# Nanobody mutations against a Knr4/Smi1-like domain

The target, a Knr4/Smi1-like domain-containing protein from Actinoalloteichus, presents a site where acidic side chains, exposed hydrophobic groups and glycine-containing loops lie close together. A binder must cover the nonpolar patches without stranding the polar groups beside them. All structures and binding effects here are computed predictions, not measurements.

Target: MEVLTQWNRILQWSARYAPGTHAQLADGASRADIEAAERDLGFEVNPELRTWWSVCDGTREGRFAELFPPFYTPCGPAESVRSWLVSKTIWQDAWELPDTGRLAGSWAHGYHPRFVPIAFDGLGNHLVIDLRPGPRRGAVLEWDHELCHVEEPRWPSLAGLFSDVAQALETGSVIDHSRAWVDPDGQIDWQIGNWTETGSPGR

Starting nanobody: QVQLAESGGGLVQPGGSLRLSCSASGGSKPFYNMGWYRQAPGKQRELVASIDSRFAITTNYADSVKGRFTISRDNVEKRVYLEMNNLKPEDTAVYYCNAERNDKDYWGQGTQVTVSS

This is the structural model for those sequences.
């Protein structure tokens, strides 16, 4: 429920100010598609992610539309599982390393099987939901393909991510070293920089 | 406004090595597929190697270059590379960099690679 409240802030803003990005967002995935993804994962996603996928099946035809800074395009359940299966094949041996934490939000080598992709930057990095057990279950992590490990969650939840993105869009504030810009095609184009408190680039 | 520029071509003896580089400028957004194509005189342009990074990083190679050529990508510098080893006369061609995003393809001007004794 909170995740939809924060998601709707993003939808309202983009419908008005970034219609190119808004038009790329797909309607919700069917219940059957979400259940198929859970069968392929071998576990259920958390209620927050299931709720969000029920209203957002990523982007139409999987097109890039950078909704989350700096370059992240949301994905639906089918694209999530496709990426997860590839990552599982690449990283399955790393899961047995002794310092990988068992609880959500702890250190993990490689791509843990409980990381569920929710956005791609087209550069090999992902935003994932950490579905390991514990009080931080459902946290949003950034998986960096060059670092090949995760240290600390970026947001406590999808609702937290969406709240921060919505605020950055609505107020022009800095998030993740980025400010929202809308290009001539009506697409969000996050401007990366050393922004100051007043929003001036630090250069 | 996106522009691709190739470099690193030249004349090399059979068995030699070259490294092609392609830089992207004029845009800030990433491409999910970048690669190298080549065209020899009188032949159609053919794929040599590509990197697809939409879901995970994967590579694809033409059969004729597998084990000899390696494609790699530097996202910080916005470059893609083609490391060419054990070059053969049949590798002689103009090599073109390609990048894709959504409905748009971008191509460089090409760089000549000549493998000759």
């Amino acid at each position: 429920m909170e995740v939809l409240t924060q998601w709707n802030r993003i939808l309202q803003w983009s419908a008005r100010y970034a219609p190119g990005t808004h038009a790329q967002l797909a309607d919700g995935a069917s219940r059957a598609d979400i259940e198929a993804a859970e069968r392929d994962l071998g576990f259920e996603v958390n209620p927050e992610l299931r709720t969000w996928w029920s209203v957002c099946d990523g982007t139409r035809e999987g097109r890039f539309a950078e909704l989350f800074p700096p370059f992240y395009t949301p994905c639906g359940p089918a694209e999530s599982v496709r990426s997860w299966l590839v990552s599982k094949t690449i990283w399955q041996d790393a899961w047995e390393l002794p310092d990988t934490g068992r609880l959500a939000g702890s250190w993990a080598h490689g791509y843990h099987p409980r990381f569920v992709p929710i956005a791609f930057d087209g550069l090999g990095n992902h935003l994932v939901i950490d579905l390991r057990p514990g009080p931080r279950r459902g946290a949003v992590l950034e998986w960096d393909h060059e670092l090949c490990h995760v240290e600390e969650p970026r947001w406590p939840s999808l609702a937290g991510l969406f709240s921060d993105v919505a605020q950055a869009l609505e107020t022009g504030s800095v998030i993740d070293h980025s400010r929202a810009w809308v290009d001539p095609d009506g697409q969000i184009d996050w401007q990366i920089g050393n922004w100051t408190e007043t929003g001036s680039p630090g250069r | 406004q996106v522009q691709l520029a190739e470099s690193g071509g030249g004349l090399v003896q059979p068995g030699g090595s070259l490294r092609l580089s392609c830089s992207a400028s004029g845009g800030s957004k990433p491409f999910y597929n970048m690669g190298w194509y080549r065209q020899a005189p009188g032949k159609q342009r053919e794929l040599v190697a590509s990197i697809d990074s939409r879901f995970a990083i994967t590579t694809n190679y033409a059969d004729s270059v597998k084990g000899r050529f390696t494609i790699s990508r530097d996202n910080v510098e916005k470059r893609v590379y083609l490391e060419m080893n054990n070059l053969k006369p049949e590798d002689t061609a103009v090599y073109y960099c390609n990048a894709e995003r959504n409905d748009k393809d971008y191509w460089g001007q090409g760089t000549q690679v000549t493998v000759s004794s």

Numbering is sequential along each chain rather than by an antibody scheme. Every mutation is in the binder, and each design is compared with the template, the best sequence so far.

## 1. Positions 32 and 54

Y32->I + R54->W greatly underperforms in silico, and no reliable pose emerges. In the template, Y32 (CDR1) rests on target F64, while R54 (CDR2) pairs with target E79 and hydrogen-bonds to the target G62 backbone. Tryptophan cannot supply that charge, though either mutation could be responsible.

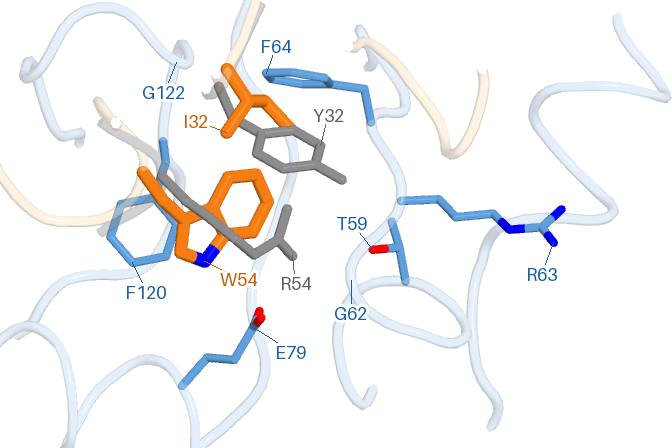
R54->W + Y32->I near target G62, F64 and E79, with old side chains gray, new ones orange and target residues blue. The close-ups each come from a single predicted structure, whose polar contacts are dashed; the text goes by what most predictions agree on, which may be fewer bonds.

## 2. Positions 30 and 57

With P30->N + I57->V, predicted binding is improved. N30 (CDR1) retains proline's packing on target F71 and L123 and adds a hydrogen bond to the target D121 backbone, a plausible source of the gain. V57 (CDR2) keeps target H145 but leaves G124. Both mutations enter the template.

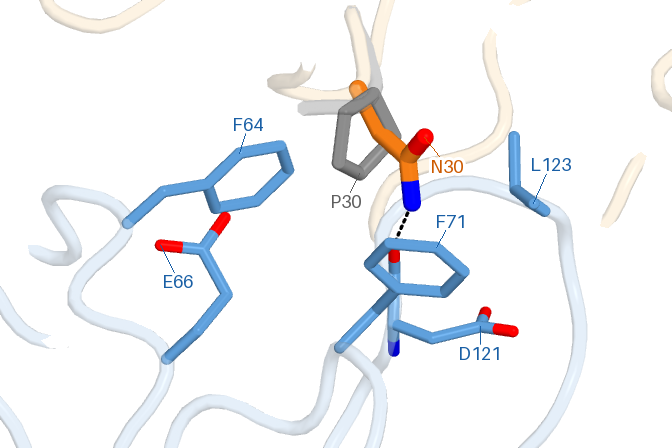
P30->N near target F71, D121 and L123.

## 3. Positions 28, 56 and 104

S28->N + A56->V + K104->D is computed to be favorable. N28 (CDR1) preserves serine's hydrogen bond to target D189, packs against that residue and also bonds to the target W190 backbone. V56 (CDR2) stays on target V86, and position 104 (CDR3) has no lasting contact either way. The longer reach of asparagine may explain the gain, but all three are carried forward together.

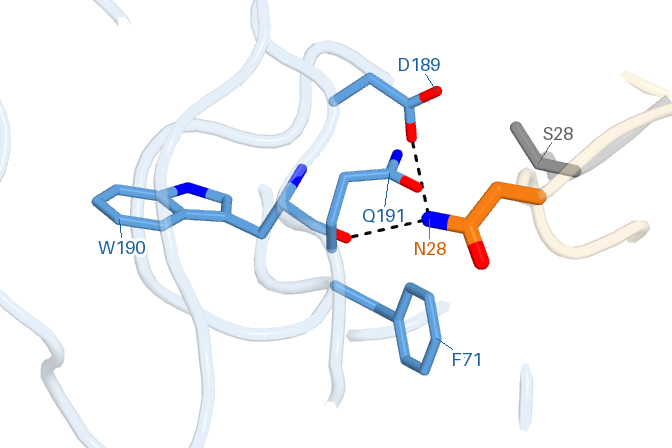
S28->N near target D189 and W190.

## 4. Position 33

N33->V is predicted to be neutral. Neither side chain at this CDR1 position holds a contact with the target, and the template keeps N33.

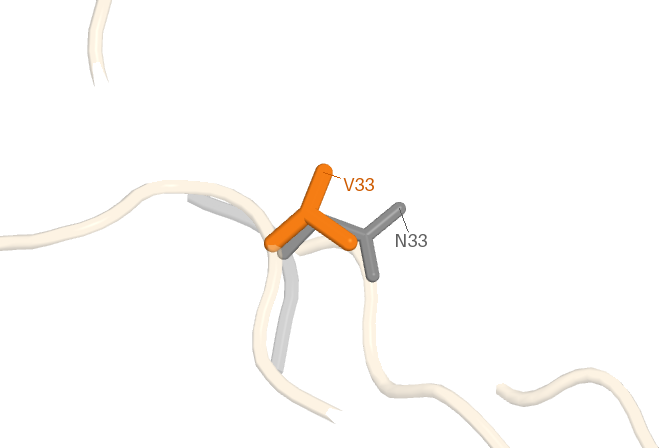
N33->V, with no target residue close enough to draw.

## 5. Position 28

N28->F is much less likely to bind, by the model. Phenylalanine loses the hydrogen bonds to target D189 and W190, and neighboring binder K29 loses its bond to the target I188 backbone. This strand edge appears to suit a compact polar group better than a ring.

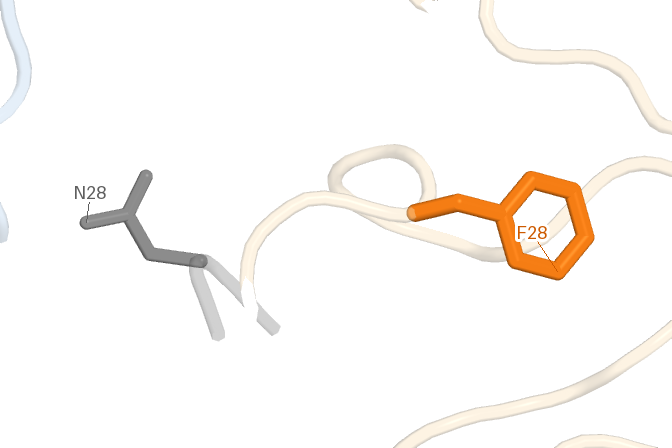
N28->F, with the old binder overlaid on the new pose and no target residue close enough to draw.

## 6. Positions 53, 54 and 57

For S53->Y + R54->L + V57->I, predicted binding is sharply reduced. Y53 (CDR2) lies against target G122 and L123 but lacks serine's hydrogen bonds to the G122 and G124 backbone. L54 gives up target E79 and G62, and I57 only grazes target H145. Nonpolar contact seems a poor substitute for these polar links.

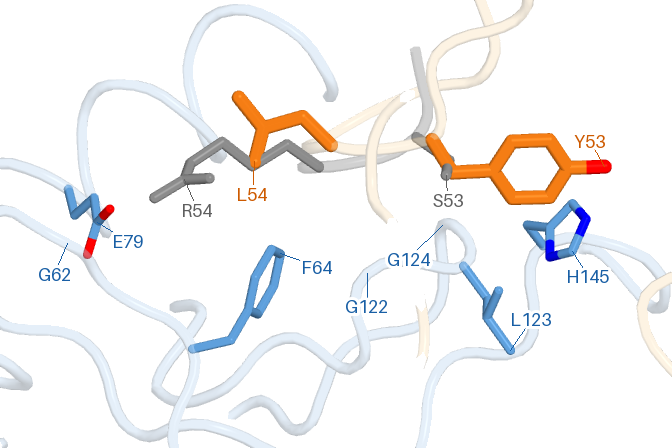
S53->Y + R54->L near target G62, E79, G122 and G124.

## 7. Positions 30, 53 and 101

N30->S + S53->N + R101->Y is predicted to be strongly deleterious. S30 keeps the bond to target D121 but leaves L123, and N53, although polar, loses the bonds to target G122 and G124. In CDR3, Y101 merely packs where arginine paired with target E66 and bonded to the F64 backbone. Binder K29 also loses its E66 salt bridge, so several losses probably combine.

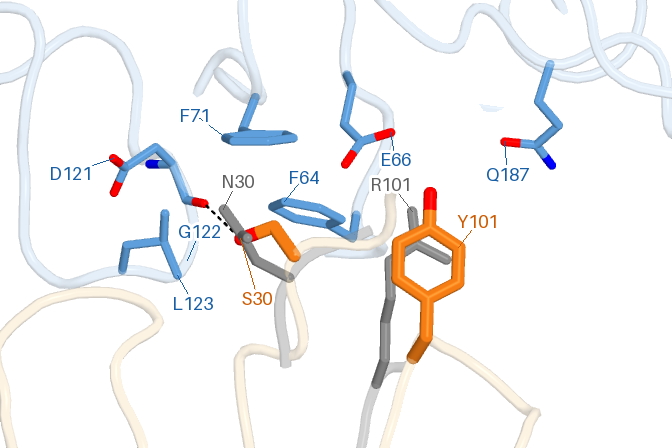
N30->S + R101->Y near target F64, E66, F71 and D121.

## 8. Position 28

N28->Y underperforms in silico. Tyrosine only brushes target F71 and D189, and binder K29 loses its D189 salt bridge. The penalty is smaller than with phenylalanine, but the hydroxyl does not restore asparagine's hydrogen bonds.

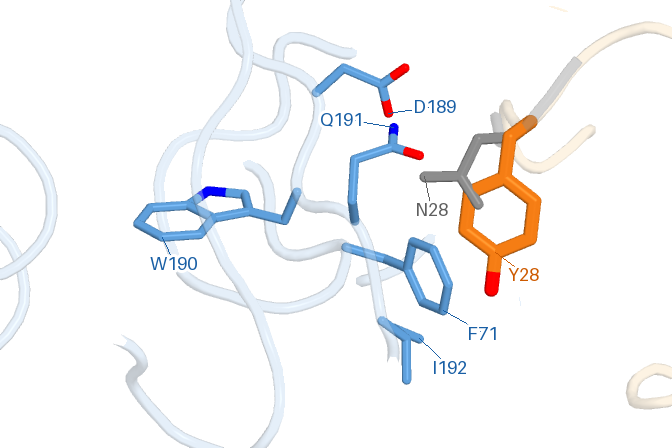
N28->Y near target F71, D189 and W190.

## 9. Positions 30 and 56

N30->D + V56->P is computed to be highly unfavorable, with no dependable pose. Aspartate lacks the side-chain donor suited to the target D121 backbone, and proline may distort CDR2 where it meets target V86. This design cannot separate the two effects.

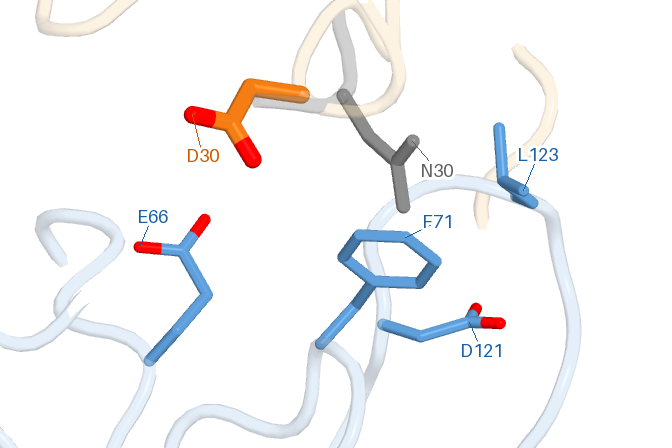
N30->D near target E66, F71 and D121, with the variant overlaid on the template's pose.

## 10. Positions 53 and 102

S53->A + N102->K is far less likely to bind, by the model, and its placement is uncertain. Alanine removes the hydroxyl facing the target G122 backbone. N102 (CDR3) packs on target R63 and F64 and bonds to the F64 backbone, so lysine there might be repelled by R63.

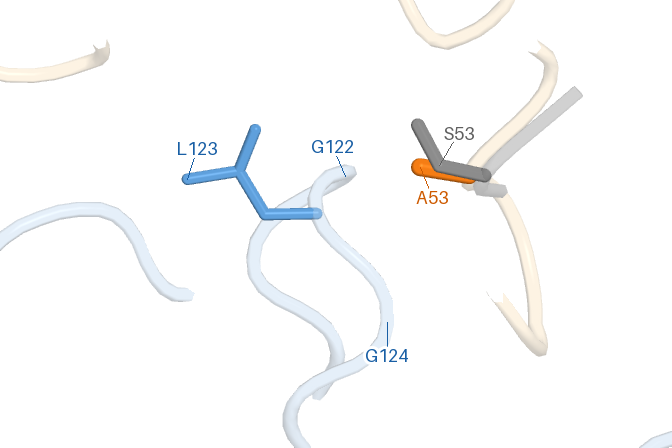
S53->A near target G122, L123 and G124.

## 11. Positions 28, 53 and 102

With N28->H + S53->I + N102->Y, predicted binding is greatly reduced, and the model settles on no clear pose. Bulkier residues replace three small ones that bond to the target backbone at W190, G122 and F64, respectively. Any of them could disrupt the fit.

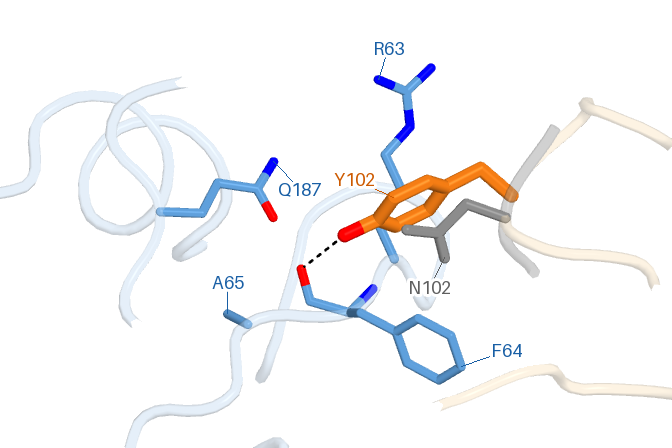
N102->Y near target R63 and F64.

## 12. Positions 29 and 30

K29->R + N30->W is predicted to be deleterious. R29 (CDR1) keeps the links to target E66 and I188 while trading a salt bridge with D189 for one with D183. W30 retains target L123 but loses F71 and the D121 hydrogen bond, making it the likelier, though unproven, cause.

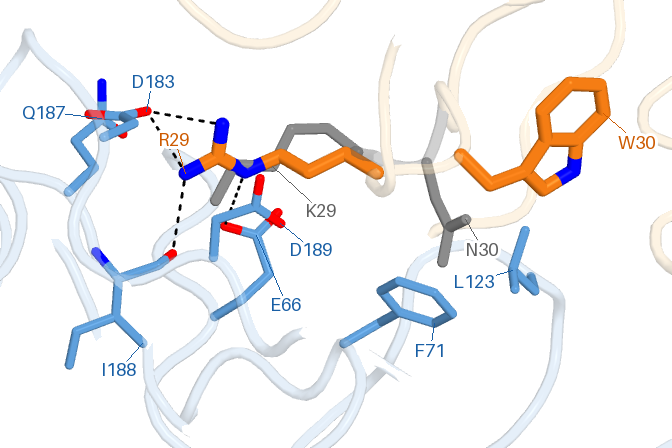
K29->R + N30->W near target E66, F71, L123, D183 and D189.

## 13. Position 100

E100->K outperforms the template in silico and is carried forward. Neither residue at this CDR3 position makes a stable target contact, so contacts do not explain the gain. Longer-range attraction to the acidic site is one possibility.

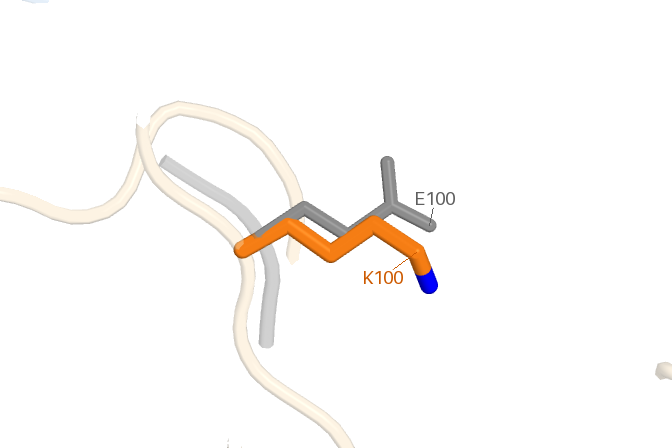
E100->K, with no target residue close enough to draw.

## 14. Positions 52 and 57

D52->T + V57->I is computed to be very unfavorable. Position 52 (CDR2) has no persistent target contact, and I57 moves from target H145 to L123. Binder S53 loses its backbone bond to target G124, and binder V56 leaves target I90. One or both mutations may alter the shape of CDR2.

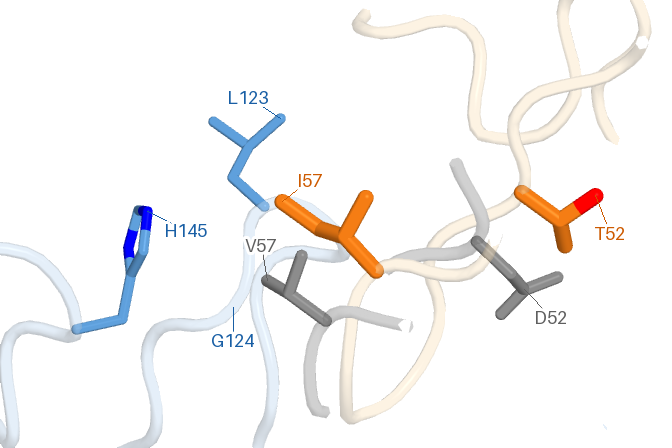
V57->I + D52->T near target L123, G124 and H145.

## 15. Positions 56, 101 and 103

V56->T + R101->P + D103->Y underperforms by a wide margin in silico. The more polar T56 scarcely reaches target V86 and I90, while CDR3 loses the salt bridges from R101 to target E66 and from D103 to target R63. The pose shifts and binder N28 detaches from target D189 and W190, suggesting that these regions depend on one another.

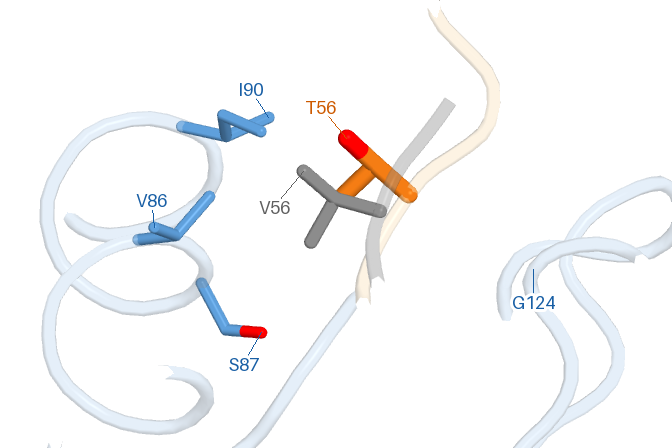
V56->T near target V86 and I90.

## 16. Positions 30 and 55

N30->W + F55->H is less likely to bind, by the model. H55 (CDR2) keeps phenylalanine's packing on target E79, S83 and F120 and adds a hydrogen bond to E79. W30 again lacks the target D121 bond, and binder N28 and K29 lose links to target W190 and D189. A disturbed CDR1 may outweigh the new bond.

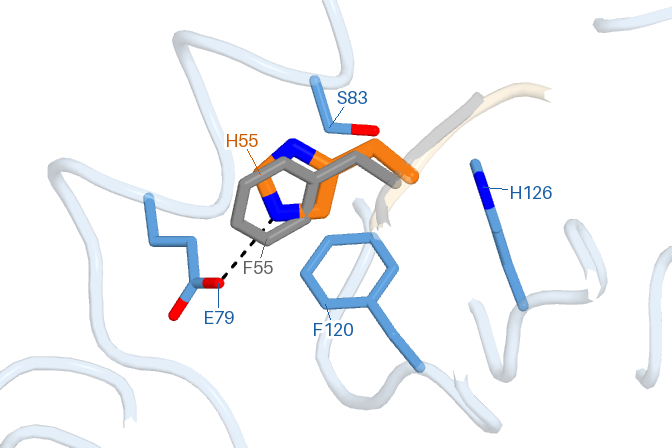
F55->H near target E79, S83, F120 and H126.

## 17. Position 32

Y32->L leaves predicted binding essentially unchanged. Leucine still packs on target F64 and also reaches G122, suggesting that an aromatic ring is not required. The template retains Y32.

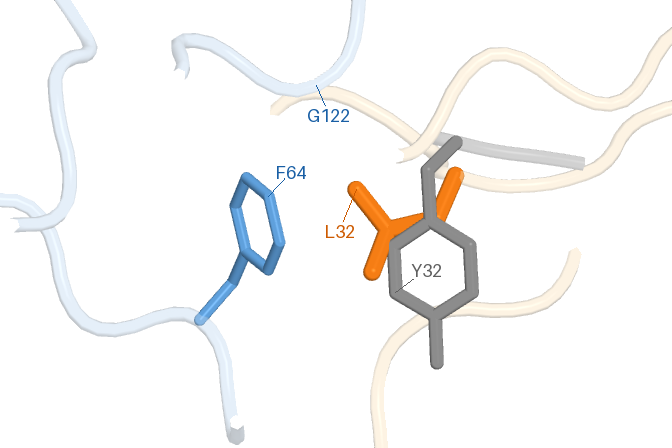
Y32->L near target F64 and G122.

## 18. Position 30

N30->D alone is predicted to be severely deleterious. Aspartate loses target F71, L123 and the D121 hydrogen bond, ending up against F64 and near the like-charged E66. The pose shifts, and binder N28 releases target D189 and W190. Since the two side chains are similar in size, the added charge and missing donor are the likely causes, and could account for design 9.

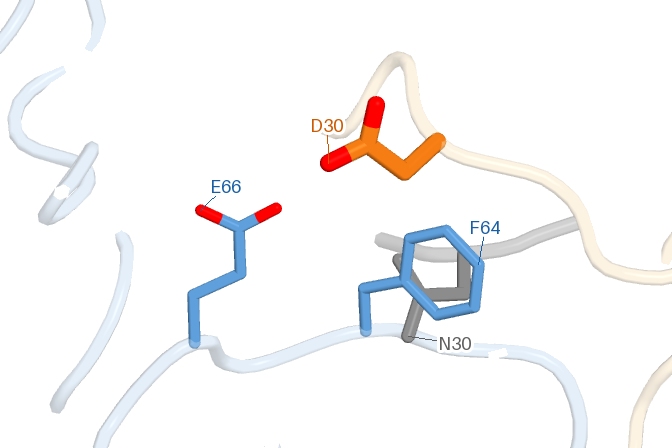
N30->D near target F64 and E66, with the old binder overlaid on the new pose.

## Final design and site preferences

The best sequence is design 13, carrying S28->N + P30->N + A56->V + I57->V + E100->K + K104->D. It is much more likely to bind than the start, by the model, and its interface is predicted with confidence.

Final nanobody: QVQLAESGGGLVQPGGSLRLSCSASGGNKNFYNMGWYRQAPGKQRELVASIDSRFVVTTNYADSVKGRFTISRDNVEKRVYLEMNNLKPEDTAVYYCNAKRNDDDYWGQGTQVTVSS

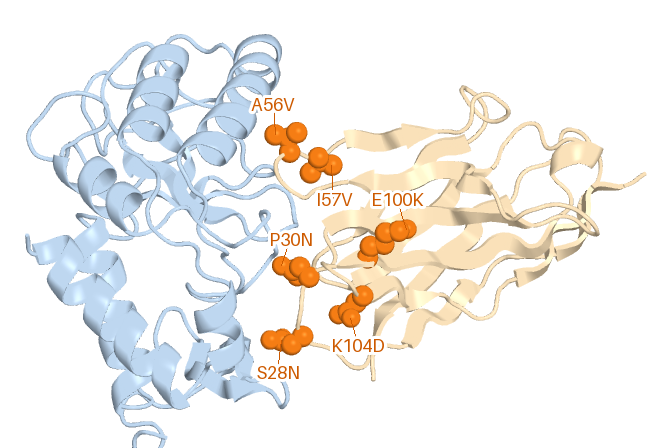
The final complex, with the target pale blue, the binder pale orange and side chains that differ from the start as orange spheres.

The predictions favor compact hydrogen-bonding residues facing the target backbone: binder N28 at W190, N30 at D121, S53 at G122 and N102 at F64. The evidence is most direct at 28 and 30, since 53 and 102 change only in combinations.

The favored design also matches charges, with binder K29 and R101 at target E66, K29 at target D189, and D103 at target R63, while R54 bonds to the target G62 backbone. Lysine is preferred to glutamate at 100 despite lacking direct contact. Nonpolar packing comes from binder F55 on target F120, V56 on V86 and I90, V57 on H145, and tyrosine or leucine at 32 on F64.

The predictions argue most clearly against aromatic rings at 28 and aspartate at 30. With less certainty, they disfavor tryptophan at 30, replacing S53, and removing the charges at 54, 101 and 103.